A binder for this site on the Imm7 family immunity protein from Longimicrobium sp. must cover a chemically mixed surface, where aliphatic and aromatic side chains lie among carboxylates and exposed loop backbone. All structures and outcomes here are computed, not measured, with each effect judged by comparing predicted interfaces.

Target sequence: MFEYHAWAMLEPEGGSEAEDALADALNARIAELDDATRESFRVTRLNALMVHASGLRNRTQGAVLSLFEWLARECPQAYGLIYFRGEDLGADGLYRFEVMRIHRGTIQYLEDRYFTDAP

Starting binder: DEELLPYMTEDDLARYRILKYKIAYYKRAVERSGSDRDRRLYRLAVQREQALLARVRAKRERRRRRQ

The predicted pose of the binder on its target:
Amino acid sequence: MFEYHAWAMLEPEGGSEAEDALADALNARIAELDDATRESFRVTRLNALMVHASGLRNRTQGAVLSLFEWLARECPQAYGLIYFRGEDLGADGLYRFEVMRIHRGTIQYLEDRYFTDAP
Amino acid sequence: DEELLPYMTEDDLARYRILKYKIAYYKRAVERSGSDRDRRLYRLAVQREQALLARVRAKRERRRRRQ
């Protein structure tokens, strides 16, 4: 099992024209995903461009991480979090939440501080 | 490691990248804290990376024999 809950605020420099271009590129990349992965994505423009992705899958979905890595490079102003857990990904071998933080053009692994109890 | 990337599936690559991020995090954590917990988690992440790379090397060797 692989569970993910991710979001990013996208604040590109260059005003509405840059935001439109980023939104178009983002939607194009989402459209290229397999159906199940694509269905887990939402892009909203309620005063800001935002992307959300949440799903429960049988296997690790590398395309989710790859898309947010691309966003971090394309939009250094972007910030967000990827909460995830995989049956064989946990640092201690358990099915535990882990975090990737999107900030200042990079993604960084962090330990989760909220769901740290053993199931 | 770069020579193995063409033999990784999307799942292999995702796991590899996650492990690289985790190794970097725990390396810094060990340097700061020196705790037994952080050392164990660092070693576990390295072992998992090595196991993944070993599986990918086996895939590469199978393809080379077919060529």

The binder docks through its second helix, with support from its third. Mutations are always in the binder, and each variant is made from and compared with the incumbent, the best design so far.

Variant 1 is A14->M/R37->H/L44->V. A14 rests against target G62, R37 forms a salt bridge with target E111, and L44 touches target D92. The modelled interaction gets much weaker, and no reliable pose emerges. Histidine, mostly neutral, probably replaces the salt bridge poorly.

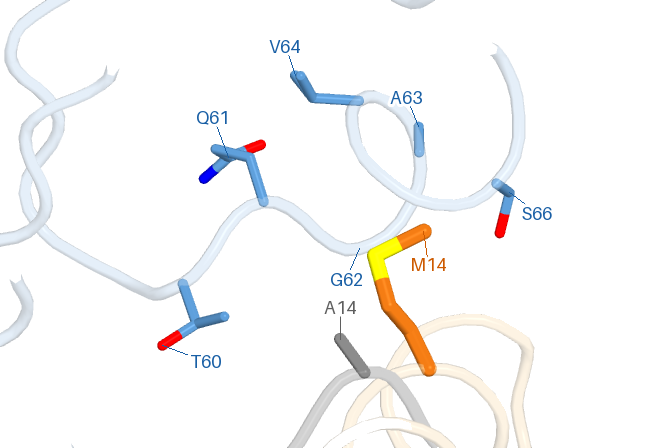
A14->M laid onto the incumbent's pose near target T60, G62 and S66, with the old side chain gray, the new one orange and target residues blue. The close-ups each come from a single predicted structure, whose polar contacts are dashed; the description keeps to bonds found in a majority of the models.

Variant 2, E10->V/Y25->M/Y26->E, changes a glutamate grazing target G62, A63 and S66, and two tyrosines lying against target Y109 and E111, with Y26 hydrogen-bonded to the latter. It is predicted to bind far worse, with uncertain placement. Aromatic packing may be lost, and E26 could repel target E111.

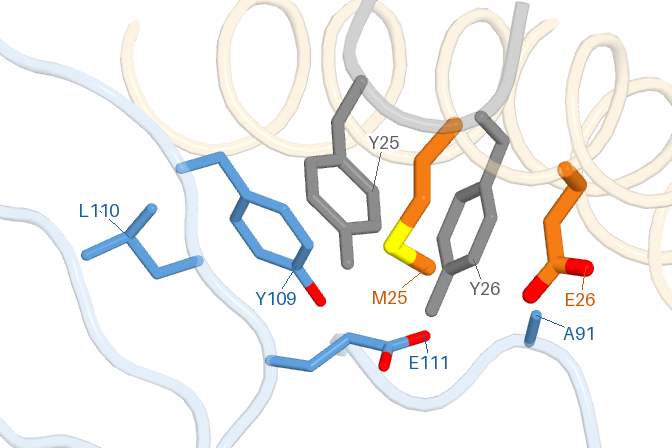
Y25->M/Y26->E with target A91, Y109, L110 and E111.

In variant 3, Y25->F/R37->E/L44->P, the original residues contact target Y109 to E111, E111 and D92, respectively. Predicted binding weakens sharply and docking is unresolved. Charge reversal beside target E111 and a proline within a helix are likelier causes than the missing hydroxyl.

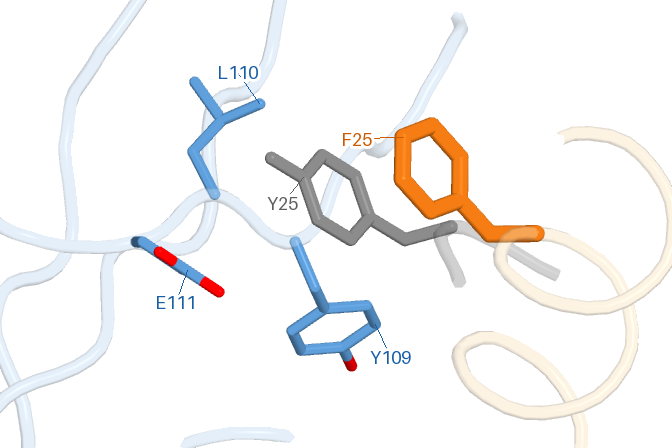
Y25->F with target Y109, L110 and E111.

Variant 4 carries R28->P/L44->R/E61->A. R28 brushes target Q108, L44 touches target D92, and E61 has no lasting partner. The modelled interaction is essentially unchanged, so the incumbent stays. R44 hydrogen-bonds to the backbone of target G90 and binder E10 to target S66, while P28 and A61 make no steady contact. The mutated positions appear peripheral.

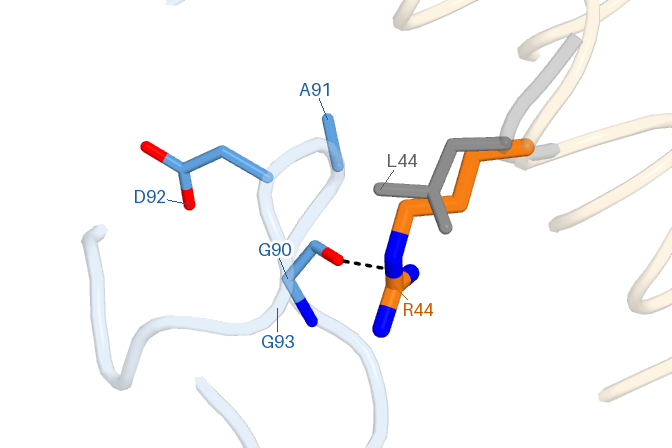
L44->R with target G90, A91 and D92.

Variant 5 is E10->L/K22->R/R48->G. E10 skims the target, and R48 hydrogen-bonds to the backbone of target G90. K22 pairs with target E98, hydrogen-bonds to the backbone of target L89 and lies against target Y109. The set is predicted to weaken binding greatly, leaving no trustworthy pose. Arginine may not reproduce lysine's geometry, and glycine offers no side-chain donor.

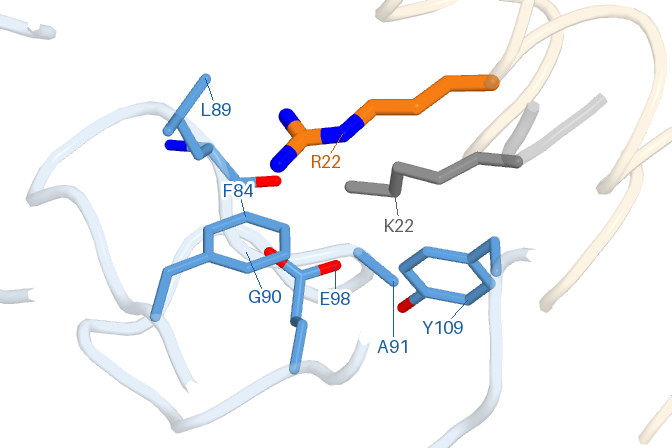
K22->R laid onto the incumbent's pose near target L89, E98 and Y109.

Variant 6, R17->E/R28->N/R63->Q, replaces the salt-bridge partner of target E69 and two arginines with little or no target contact. It is predicted to bind much more weakly and cannot be placed reliably. Repulsion between binder E17 and target E69 is a plausible cause.

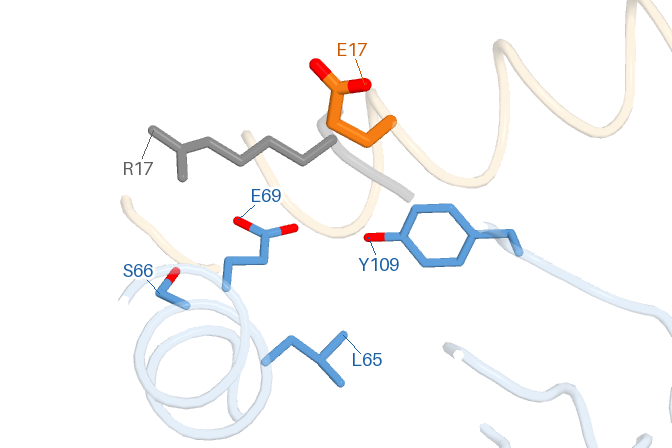
R17->E with target L65, S66 and E69.

Variant 7, K22->I/Y26->I/R37->Y, alters the partner of target E98 and both polar partners of target E111. The modelled interaction gets far weaker, with no dependable pose, perhaps because both carboxylates lose their countercharges.

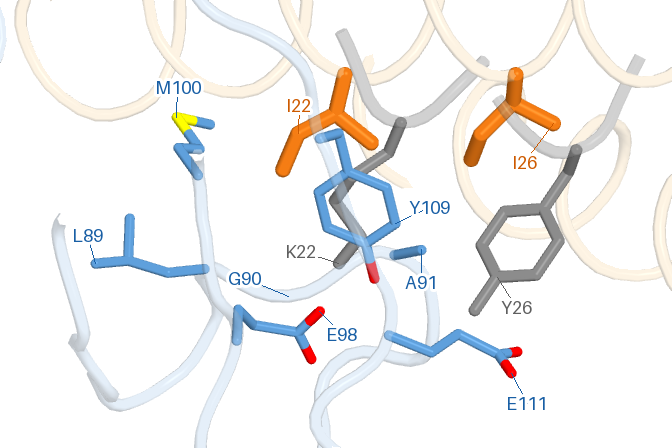
K22->I/Y26->I with target L89, E98, Y109 and E111.

Variant 8 is I18->F/K22->T. I18 sits against target L65, F84 and M100, and K22 bridges to target E98. Predicted binding is much worse and the orientation uncertain. The ring may crowd the hydrophobic patch, while threonine is short and uncharged.

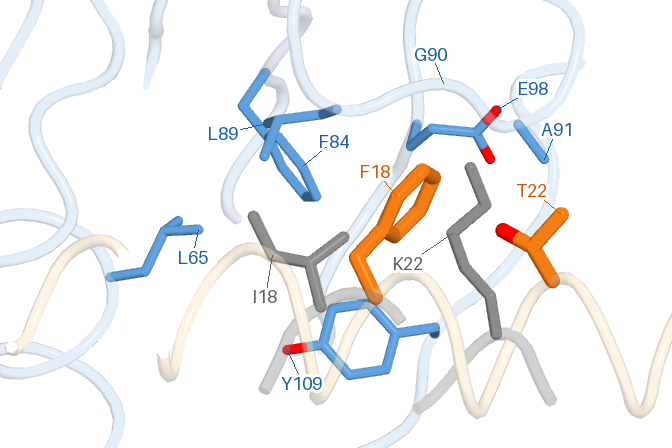
I18->F/K22->T with target L65, F84, L89 and E98.

Variant 9, L13->Y/I18->L, changes a leucine without a steady partner and the same isoleucine on target L65, F84 and M100. It is predicted to bind better and becomes the incumbent. L18 contacts target F84, L89 and Y109, and binder Y21 gains packing against target E69. Y13 makes no persistent contact here, so leucine's different branching may explain the gain, though neither mutation is tested alone.

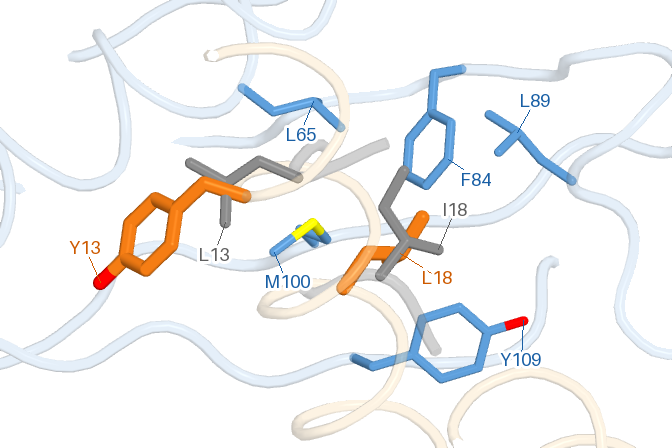
L13->Y/I18->L with target L65, F84, L89, M100 and Y109.

Variant 10, R17->H/L18->N, replaces the arginine paired with target E69 and the leucine on target F84, L89 and Y109. The modelled interaction weakens greatly and the pose is undetermined. The salt bridge is probably lost, and an amide is costly to bury among nonpolar groups.

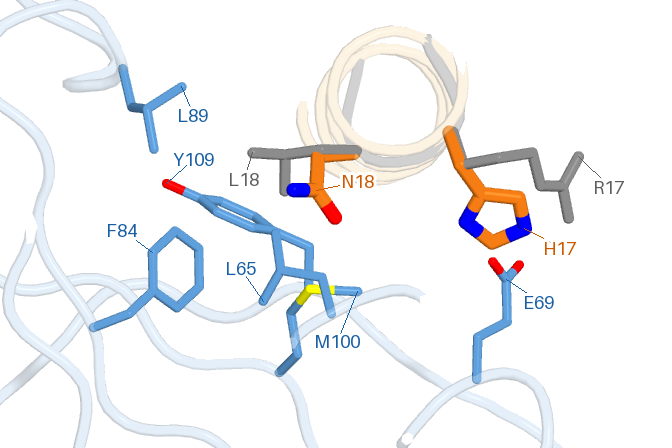
R17->H/L18->N laid onto the incumbent's pose near target E69, F84 and L89.

In variant 11, A14->E/L18->Y, the outgoing residues touch target G62 and target F84, L89 and Y109, respectively. The pair is predicted to bind far more weakly, without a credible pose. Position 14 may dislike charge, and tyrosine, like phenylalanine, may be too bulky at 18.

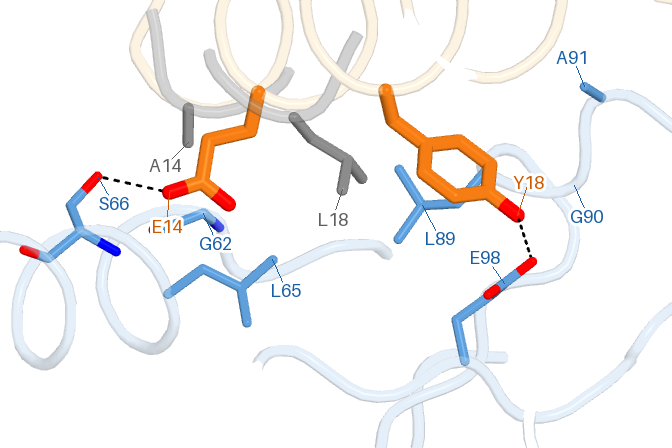
A14->E/L18->Y with target G62, L65 and L89.

Variant 12 is A14->F/L19->S/K59->R. Of these residues, only A14 steadily touches the target, at G62. The modelled interaction gets stronger, and all three mutations are carried forward. F14 reaches target F2, T60, Q61, G62, L65, F84 and M100, probably filling space that alanine leaves empty, while the other two remain off the interface. Binder D11 trades a hydrogen bond with target G62 for one with T60. Binder R17 gains packing on target L65, whereas R15 and Y21 lose theirs on target T60 and E69.

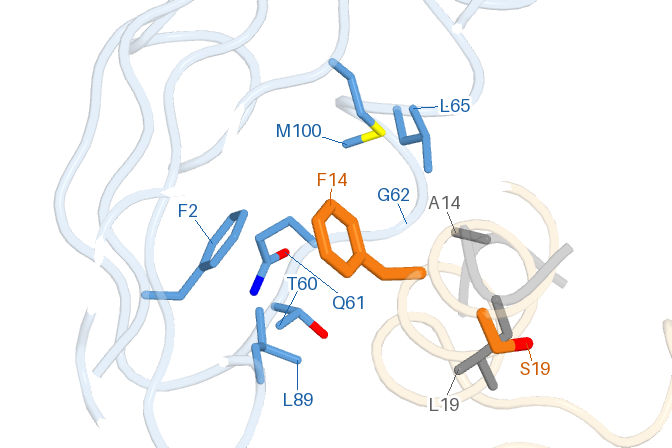
A14->F/L19->S with target F2, T60, G62, L65 and M100.

Variant 13, R17->S/Y21->F/R37->A, alters the salt-bridge partners of target E69 and E111, and a tyrosine that hydrogen-bonds to target E69 and lies on M100, I107 and Y109. It is predicted to bind much worse, and no clear pose results. Target E69 would lose both polar partners, a likely penalty.

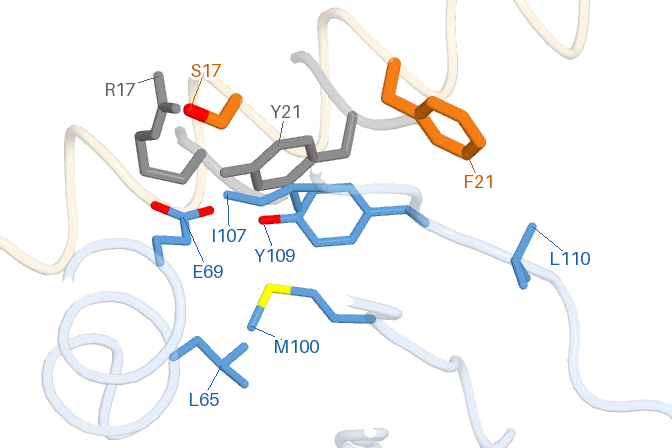
R17->S/Y21->F with target E69, M100, I107 and Y109.

Variant 14 carries E10->D/A24->E/R66->A. E10 now hydrogen-bonds to the backbone of target G62 and A63, while A24 and R66 have no stable contacts. The set is predicted to strengthen binding and becomes the incumbent. D10 keeps those bonds and also nestles against both residues, and the other two stay uninvolved. The shorter side chain may fit the start of this target helix more snugly.

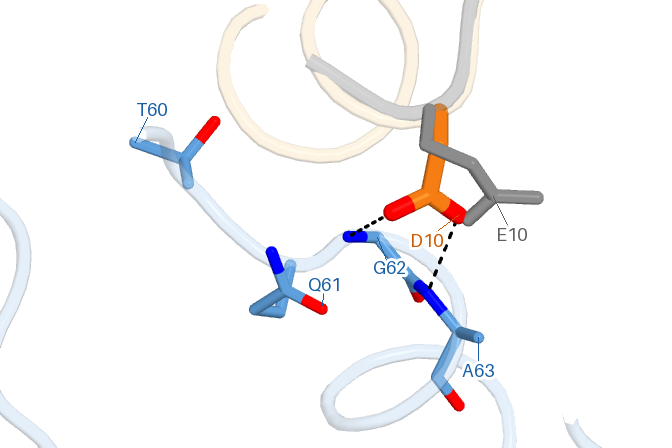
E10->D with target T60, Q61, G62 and A63.

Variant 15 is D11->F/F14->T/K22->Y. D11 hydrogen-bonds to target T60, F14 covers the patch around target L65 and F84, and K22 pairs with target E98. Predicted binding falls steeply and docking is ambiguous, plausibly because polar and hydrophobic anchors go together.

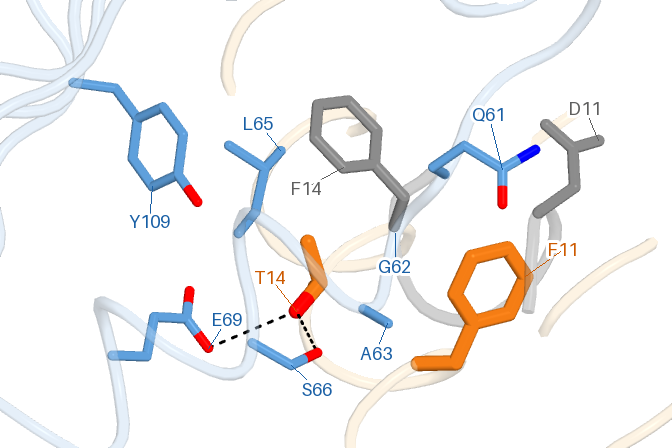
D11->F/F14->T with target Q61, G62, L65 and S66.

Variant 16, F14->R/R15->M/Y21->F, changes that same phenylalanine, the salt-bridge partner of target D88, and the tyrosine bonded to target E69. The modelled interaction gets much weaker. The binder shifts, and its D10 loses contacts with target G62. R14 touches only target G62 and A63, M15 rests on target T60, and F21 retains packing without the hydrogen bond. Arginine seems ill suited to the nonpolar patch, although the lost polar bonds may also contribute.

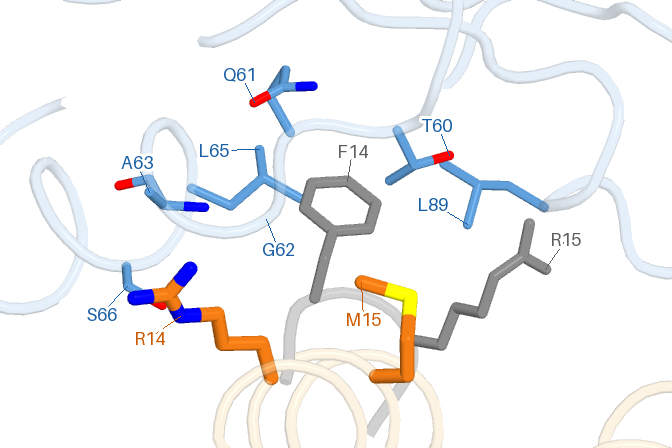
F14->R/R15->M with target T60, G62, A63 and L65.

Variant 17, D11->F/Y21->S/K22->W, replaces the polar partners of target T60, E69 and E98, respectively. It is predicted to bind far worse. The pose moves, again loosening binder D10 from target G62. F11 lies on target T60 and L89, and S21 touches only target Y109. W22 keeps the bond to target L89 and spreads over A91, E98, Y109 and L110, while binder Y26, L41 and L44 gain packing on target A91 or D92. The added packing apparently cannot repay the lost salt bridge, hydrogen bonds and tyrosine ring.

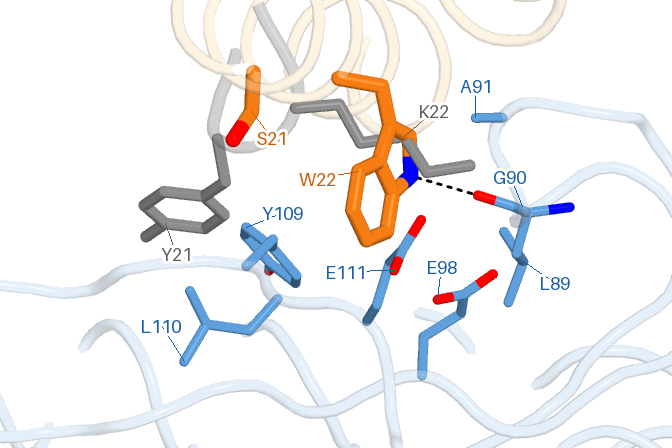
Y21->S/K22->W with target L89, A91, E98 and Y109.

The best design is variant 14, which is predicted to bind far more tightly than the start and has a confidently modelled interface. It carries E10->D/L13->Y/A14->F/I18->L/L19->S/A24->E/K59->R/R66->A. In this complex, binder Y13 also contacts target G62 and S66 and hydrogen-bonds to target E69.

Final binder: DEELLPYMTDDDYFRYRLSKYKIEYYKRAVERSGSDRDRRLYRLAVQREQALLARVRARRERRRRAQ

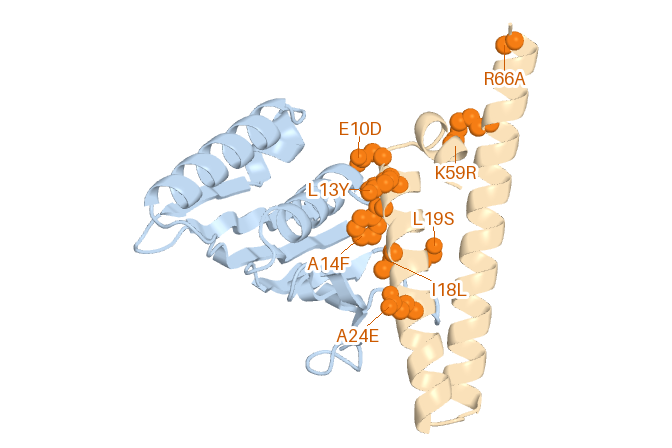
The final complex, with the target pale blue, the binder pale orange and side chains that differ from the start as orange spheres.

The predictions favor a hydrophobic center, with phenylalanine at binder position 14 and leucine at 18 covering target L65, F84, L89 and M100, and tyrosines at 21, 25 and 26 along target Y109. Around it, they favor aspartates at binder 10 and 11 for target T60 to A63, and binder R48 for the target's loop backbone. Each target carboxylate has a matching binder partner: R15 for D88, R17 with Y13 and Y21 for E69, K22 for E98, and R37 with Y26 for E111.

The predictions disfavor polar side chains at binder 14 or 18, aromatic rings at 18, acids facing target carboxylates, and trading salt bridges for bulk. Even methionine at 14 and arginine at 22 appear only in variants with much weaker predicted binding. Because every variant combines mutations, these preferences for individual positions remain inferences.